# Side-chain swaps in a minibinder against a Rokubacteria carboxy-lyase-like protein

The target is the 3-octaprenyl-4-hydroxybenzoate carboxy-lyase-like C-terminal domain-containing protein from Candidatus Rokubacteria bacterium.

Target sequence: MRGTGRDVALFKHLTRDLRLPVRDVHLLEAGGGAAFLAISLRRDHPGLPQRAMWAVWAYDPSWSKWVVVVDDDIDVRDYFQVLWAMSWHVQPARDVYINRDTAGVALDPSVSEDADSADRKTIPSSKIGVDATRKHKFPARSVPPKEDLERVDAHWGEYGLE

Starting binder: MRRRLRRVLRRLFGKPGVLSHIAIRFFIHYSGFSAKQVESLARYYRSYSTEELKRRARLYYRRTRKYSRRGNGGLSNFLFTSFFIAIAILRRR

Structure prediction before any mutation:
Amino acid sequence: MRGTGRDVALFKHLTRDLRLPVRDVHLLEAGGGAAFLAISLRRDHPGLPQRAMWAVWAYDPSWSKWVVVVDDDIDVRDYFQVLWAMSWHVQPARDVYINRDTAGVALDPSVSEDADSADRKTIPSSKIGVDATRKHKFPARSVPPKEDLERVDAHWGEYGLE
Amino acid sequence: MRRRLRRVLRRLFGKPGVLSHIAIRFFIHYSGFSAKQVESLARYYRSYSTEELKRRARLYYRRTRKYSRRGNGGLSNFLFTSFFIAIAILRRR
């Protein structure tokens, strides 16, 4: 419905116009395909997540009130993965960026009064960027061995979970 | 480093068995969690009721399988870590 054209336009801009190592982007359905953008990228430089945030806000200031940047092993269409990255890879004072006094997402009720914008005057809005990439080496491994999962399955009745 | 982690894991899982061997091998070779992190997670999960911890353990393992199939090592390792710690606590109750 929404998001497909905007996702494509943002992806093309970030990868082709700016040549950033972005793997994928998605404007989350919960944000109406406009307000909440997740970006998956390869973090070649510490400043790259910030650069991606600013690039998106410069591209169309009426979108992407939220921008969350995640590593390239995260599926941006899986809310659980995105929320997990936000939970465990973010230090708020270090990794959250507030862009104040910006243009707003159209019809954003958090800045608008009731049904309509009051008096045709636009109250300044703001944007939030969250760098949810890993900032130091995590000794992450590949997925758990299949044999271990099979052994846990084979002994399932022993764990008292039923 | 490994010595401290092994000591924490032996304390957490208690007596040897199939589960403790799988879990200790996993923590040492795959999880990426330090001894301090394991202790912190264990303290966190001890605060849950038995029924809540059982529900969480089932969920964590189900999602470990899901995200292992999808190739997300970081997330699947985190969930598997949480599963083993939850089981270890349940076994001591």
């Amino acid at each position: 419905m929404r998001g497909t054209g905007r996702d494509v336009a943002l992806f093309k801009h970030l990868t082709r116009d700016l040549r950033l190592p972005v793997r994928d982007v998605h404007l989350l359905e919960a944000g109406g395909g406009a307000a909440f953008l997740a970006i998956s990228l390869r973090r070649d430089h510490p400043g790259l997540p910030q650069r991606a945030m600013w690039a998106v806000w410069a591209y169309d200031p009426s979108w992407s009130k939220w921008v969350v940047v995640v590593d390239d092993d995260i599926d941006v269409r899986d809310y659980f993965q995105v929320l997990w990255a936000m939970s465990w890879h973010v230090q708020p004072a270090r990794d959250v960026y507030i862009n104040r006094d910006t243009a707003g997402v159209a019809l954003d009720p958090s800045v608008s009064e009731d049904a309509d914008s009051a008096d045709r005057k636009t109250i300044p809005s703001s944007k939030i960027g969250v760098d949810a990439t890993r900032k130091h080496k995590f000794p992450a491994r590949s997925v758990p061995p299949k044999e271990d999962l099979e052994r846990v399955d084979a002994h399932w009745g022993e764990y008292g979970l039923e | 480093m490994r010595r401290r982690l092994r000591r924490v894991l032996r304390r957490l899982f208690g007596k040897p068995g199939v589960l403790s061997h799988i879990a200790i091998r996993f923590f040492i070779h795959y999880s990426g969690f330090s001894a301090k992190q394991v202790e912190s997670l264990a303290r966190y999960y001890r605060s849950y009721s038995t029924e809540e911890l059982k529900r969480r353990a089932r969920l964590y393992y189900r999602r470990t399988r899901k995200y292992s199939r999808r190739g997300n090592g970081g997330l699947s390792n985190f969930l598997f870590t949480s599963f083993f710690i939850a089981i270890a606590i349940l076994r001591r109750r």

All structures and binding effects described here are computed, not measured.

## Candidate 1: Ile22→Gln, Leu75→Arg, Asn77→Gly

The binder's Ile22 rests against target Asp148, Arg151 and Val152, its Leu75 against target Phe80, Gln81 and Trp84, and its Asn77 grazes the loop around target Ser142. Swapping all three is predicted to be very harmful.

No reliable binding pose emerges, so new contacts cannot be read. Making two hydrophobic contacts polar while putting glycine in a helix could plausibly undermine both interface and fold.

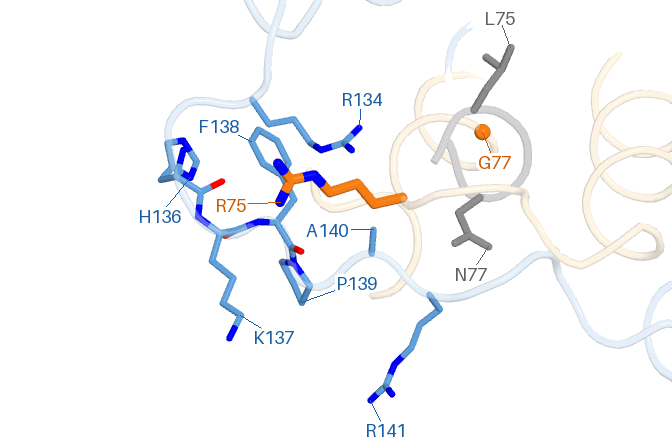
Leu75→Arg and Asn77→Gly overlaid on the earlier pose near target Arg134 and Arg141, with old side chains gray, new ones orange and target residues blue. Dashes in these pictures mark polar contacts in a single prediction; the text follows the consensus of the predictions, so the two can differ.

## Candidate 2: Asn72→Lys, Leu79→Ser

Asn72, in a binder loop, hydrogen-bonds to target Gln81, while binder Leu79 has no lasting contact. The pair is predicted to be beneficial, and this design becomes the incumbent.

Lys72 keeps that bond and adds one to the backbone of target Asp73, and Ser79 brushes target Phe80. Lysine's longer reach may outweigh the loss of binder Arg70's salt bridge to target Asp78, though neither swap is tested alone.

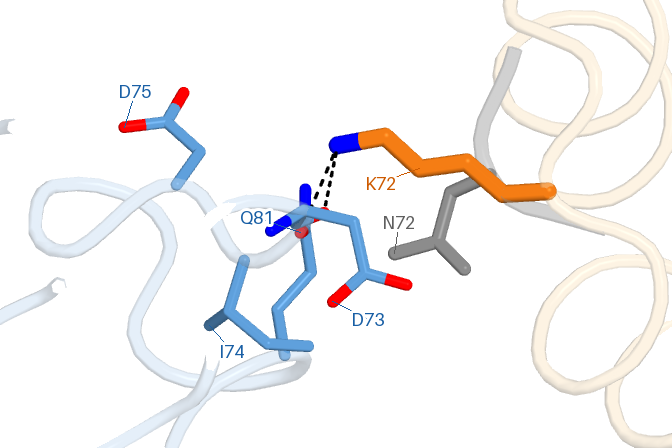
Asn72→Lys beside target Asp73 and Gln81.

## Candidate 3: Leu75→Ile, Asn77→His

Binder Leu75 sits on target Phe80, Gln81 and Trp84, and binder Asn77 now hydrogen-bonds to the backbone of target Ser142. These swaps are predicted to be neutral, so the incumbent stays.

Ile75 covers the same patch, and His77 keeps the bond while lying along target residues 141–144. Binder Phe78 loses its aromatic contacts, which may cancel any gain.

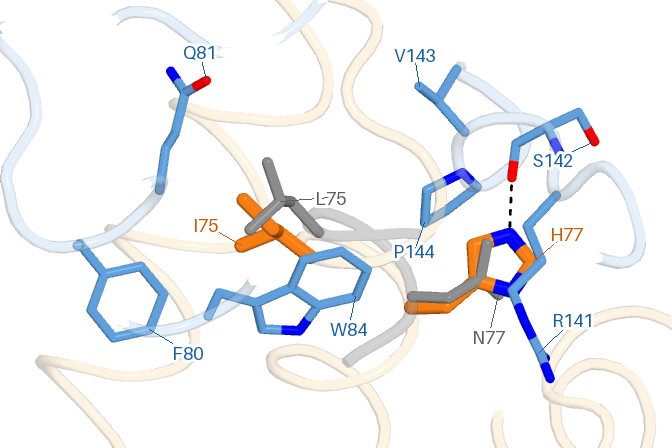
Leu75→Ile and Asn77→His with target Phe80, Trp84 and Ser142.

## Candidate 4: Asn77→His, Arg91→Gln

Binder Asn77, bonded to target Ser142, again becomes histidine, now alongside a swap at binder Arg91, which has no stable target partner. The combination is predicted to be harmless but no better, and is not kept.

Here His77 leans on target Arg141 without the backbone bond, suggesting that bond is dispensable.

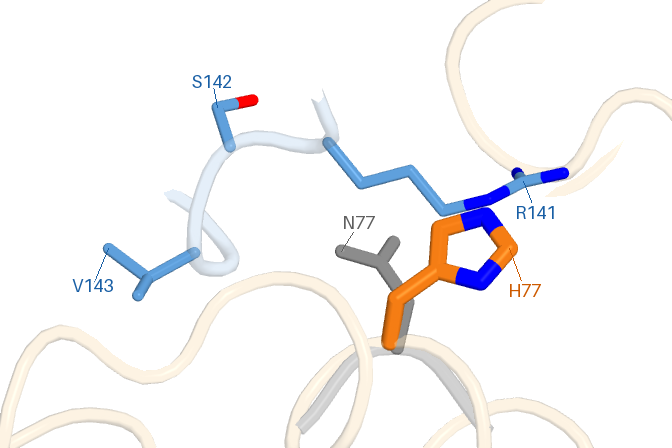
Asn77→His near target Arg141, Ser142 and Val143.

## Candidate 5: Ser76→Ala, Ala86→Ser

Binder Ser76 only skims target Pro144, and binder Ala86 makes no persistent contact. Affinity is expected to stay about the same, and the incumbent stands.

Both replacements behave like the originals, probably because these small side chains contribute little to the interface.

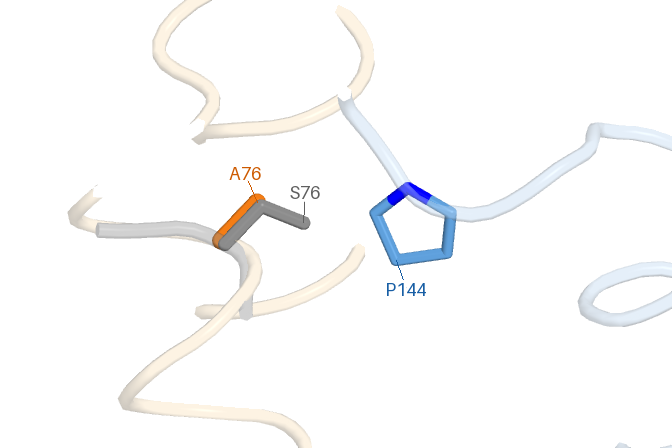
Ser76→Ala next to target Pro144.

## Candidate 6: Arg65→Tyr, Gly71→Leu

Arg65, on a binder helix, touches target Leu149 and forms a salt bridge with target Asp153. Gly71, in the following loop, grazes target Val143. The result is computed to be strongly unfavorable.

Tyr65 keeps the packing but loses the bridge, and Leu71 gains nothing. Binder Tyr61 also loses its backbone bond to target Leu149. Either the missing charge or strain in a loop that needs glycine could be responsible.

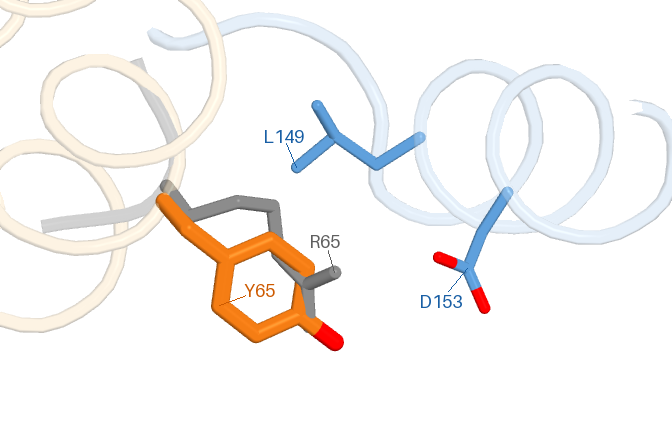
Arg65→Tyr with target Leu149 and Asp153.

## Candidate 7: Asn77→Ala, Phe80→Tyr

Binder Asn77 bonds to target Ser142, and the binder's own Phe80 nestles among target Pro144, Leu149 and Val152. The predicted effect is neutral, and neither swap is retained.

Ala77 gives up the bond, and Tyr80 loses only the contact with target Val152. An aromatic ring on the remaining patch seems sufficient.

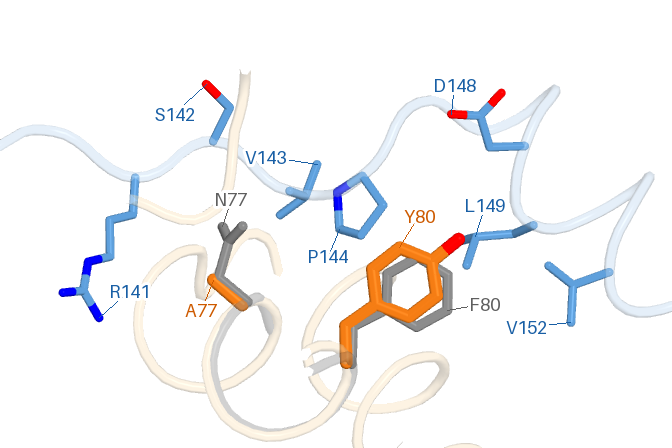
Phe80→Tyr and Asn77→Ala near target Ser142, Pro144, Leu149 and Val152.

## Candidate 8: Gly74→Asp, Leu75→Ile

Binder Gly74 scarcely reaches target Trp84 and Arg141, while its helical neighbor Leu75 lies on target Phe80, Gln81 and Trp84. Together the swaps are expected to enhance affinity, and both are carried forward.

Asp74 forms a salt bridge with target Arg134 and both contacts and hydrogen-bonds to target Trp84. Ile75 retains the aromatic partners, and binder Arg70 regains its bridge. The aspartate is the likelier contributor, since Ile75 appeared earlier in a neutral pair, but no candidate isolates it.

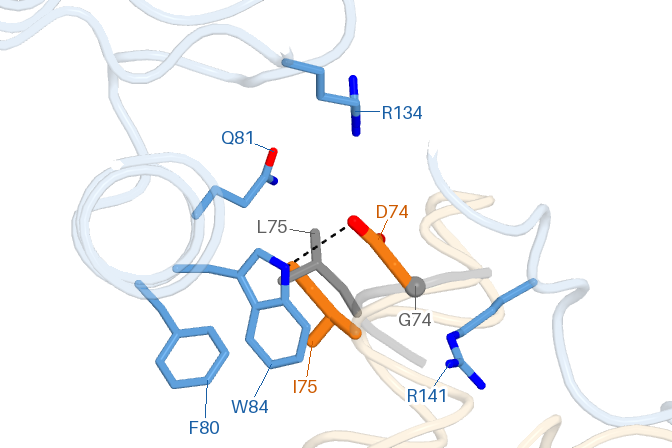
Gly74→Asp and Leu75→Ile with target Phe80, Trp84 and Arg134.

## Candidate 9: Arg25→His, Ser68→Thr

Binder Arg25 pairs with target Asp148 but sits near the like-charged target Arg151. Binder Ser68 lightly touches target Val143, Pro144 and Leu149. This pair is predicted to be neutral and is dropped.

His25 loses the salt bridge, while Thr68 fits more closely against target Val143 and Leu149. Better packing and less repulsion may offset the loss.

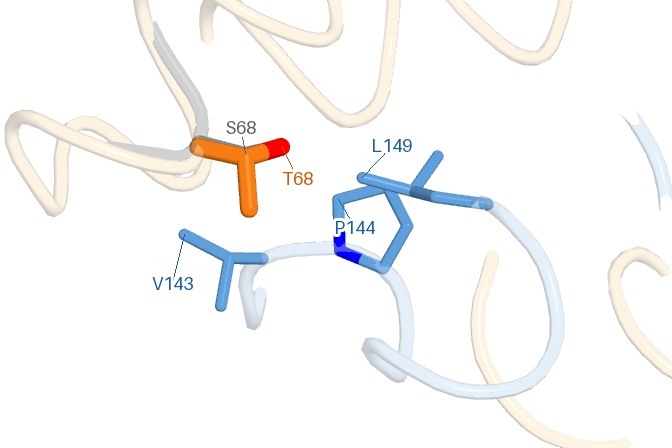
Ser68→Thr beside target Val143, Pro144 and Leu149.

## Candidate 10: Ser68→Asp, Asp74→Glu

Binder Ser68 borders that same nonpolar patch, and binder Asp74 engages target Trp84 and Arg134. Changing both is predicted to be highly deleterious.

Asp68 presses a charge against target Leu149, probably shedding water without compensation. Glu74 keeps the salt bridge but loses the hydrogen bond to target Trp84, and its extra length may also matter.

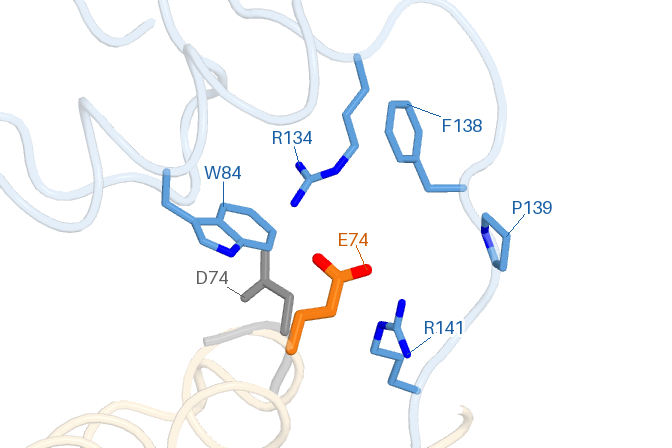
Asp74→Glu with target Trp84 and Arg134.

## Candidate 11: Lys72→Leu, Ile75→Leu

In the incumbent, Lys72 holds target Asp73 through a salt bridge and a backbone hydrogen bond, and Ile75 meets target Phe80 and Trp84. The swaps are expected to reduce affinity.

Leu72 makes only glancing contacts, whereas Leu75 still covers its patch. Since earlier incumbents carried Leu75, losing the lysine's polar contacts is the more plausible cause.

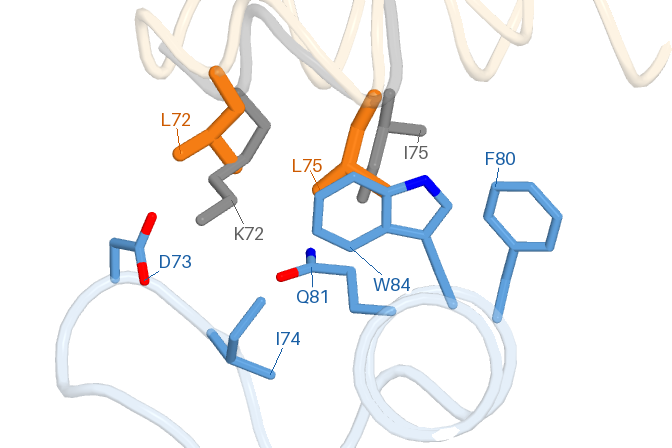
Lys72→Leu and Ile75→Leu near target Asp73, Phe80 and Trp84.

## Candidate 12: Arg2→Asp, Arg65→Lys, Phe84→Leu

On the binder, Arg2 has no regular target contact, Arg65 touches target Leu149 and bridges to target Asp153, and Phe84 rests on target Val152. The trio is predicted to be helpful and joins the incumbent.

Lys65 preserves the bridge, while Asp2 and Leu84 make no lasting contact. Packing shifts elsewhere, with binder Thr64 reaching target Leu149 and binder Phe33 reaching target Arg141, and binder Asp74 loses its hydrogen bond. These mixed changes do not clearly explain the gain.

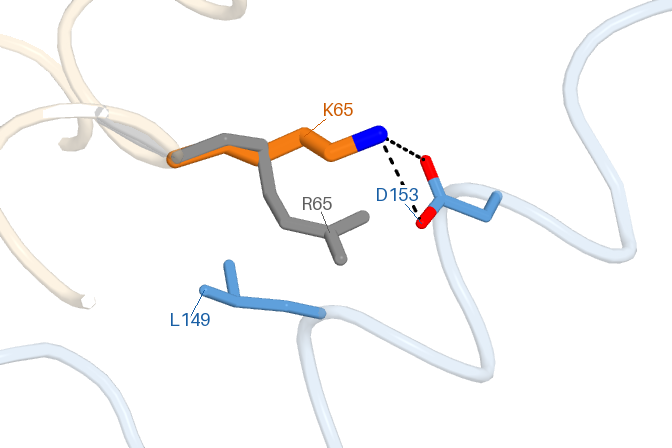
Arg65→Lys with target Leu149 and Asp153.

## Candidate 13: Val18→Asp, Tyr61→Arg

Binder Val18 contacts target Arg151 and His155. Binder Tyr61 lies across target Val152, Asp153 and Trp156, hydrogen-bonding to that aspartate and to the backbone of target Leu149. The computed outcome is very unfavorable.

New salt bridges do form, from Asp18 to target Arg151 and from Arg61 to target Asp153. However, Arg61 loses the backbone bond and part of the ring's packing, suggesting that charge pairing cannot replace the tyrosine's fit.

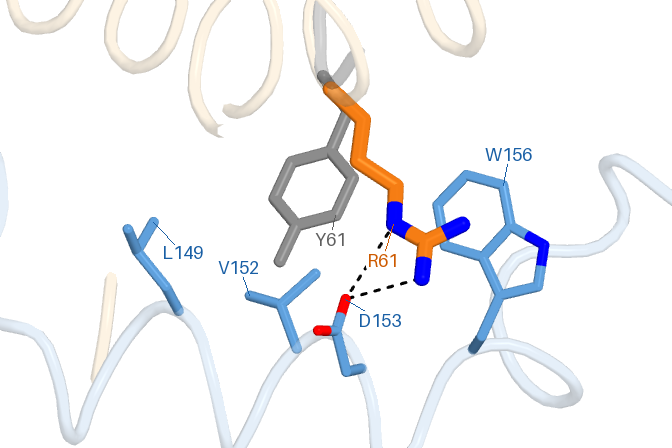
Tyr61→Arg against target Leu149, Val152, Asp153 and Trp156.

## Candidate 14: Gly73→Ile, Ser76→Leu, Phe83→Tyr

Binder Gly73 and Ser76 skirt the target's 141–144 loop, and binder Phe83 sits against target Val152 and Trp156. Enlarging all three is expected to reduce affinity sharply.

Ile73 and Leu76 now press on target Val143, while Tyr83 keeps the same partners. Binder Ser31 and Tyr61 lose hydrogen bonds, so the added bulk may wedge the surfaces out of register, although the new hydroxyl could contribute too.

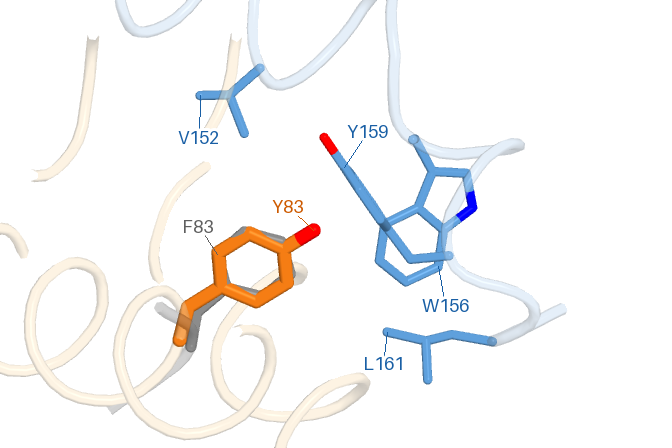
Phe83→Tyr among target Val152, Trp156, Tyr159 and Leu161.

## Candidate 15: Arg58→Asp, Tyr61→Ala

Binder Arg58 lies against target Leu161 and bonds to its backbone, while binder Tyr61 spans the target helix from Leu149 to Trp156. These swaps are predicted to be harmful.

Asp58 loses the bond, and Ala61 retains only target Trp156. Both side chains appear too short to maintain the original network.

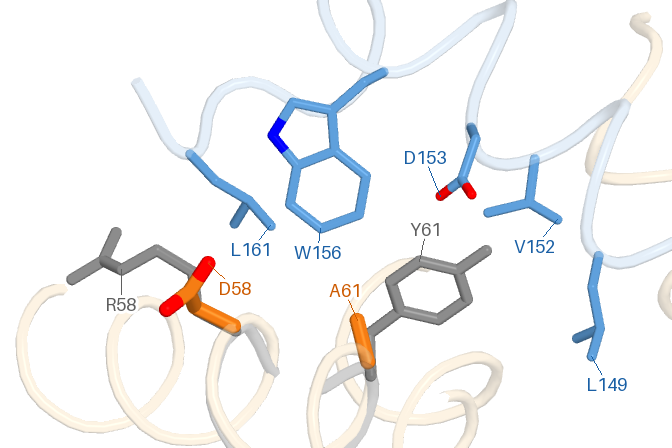
Tyr61→Ala and Arg58→Asp with target Asp153, Trp156 and Leu161.

## The resulting design and what the target wants

Candidate 12 is the best overall, predicted to bind far better than the start, with a confidently modelled interface. It carries Arg2→Asp, Arg65→Lys, Asn72→Lys, Gly74→Asp, Leu75→Ile, Leu79→Ser and Phe84→Leu.

Final binder: MDRRLRRVLRRLFGKPGVLSHIAIRFFIHYSGFSAKQVESLARYYRSYSTEELKRRARLYYRRTKKYSRRGKGDISNFSFTSFLIAIAILRRR

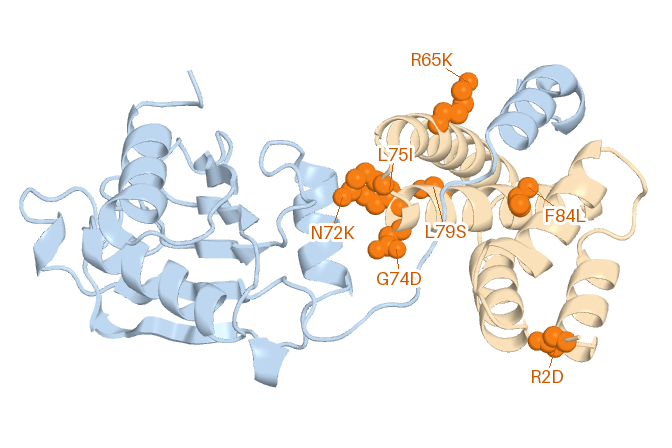
The final complex, with the target pale blue, the binder pale orange and side chains that differ from the start as orange spheres.

The predictions favor aromatic packing along the target helix bearing Leu149, Val152 and Trp156, supplied by binder Tyr61, Phe80 and Phe83, with the tyrosine adding hydrogen bonds. They also favor an aliphatic side chain at binder position 75, against target Phe80 and Trp84.

Around these patches, the preferred designs match charges: binder Lys72 to target Asp73, binder Asp74 to target Arg134, and lysine or arginine at binder position 65 to target Asp153. Binder position 77 appears tolerant.

The models disfavor charge at binder positions 68 and 75, bulk at 71, 73 and 76, and loss of Tyr61 or Lys72. Each warning is an inference, because these swaps always came with others.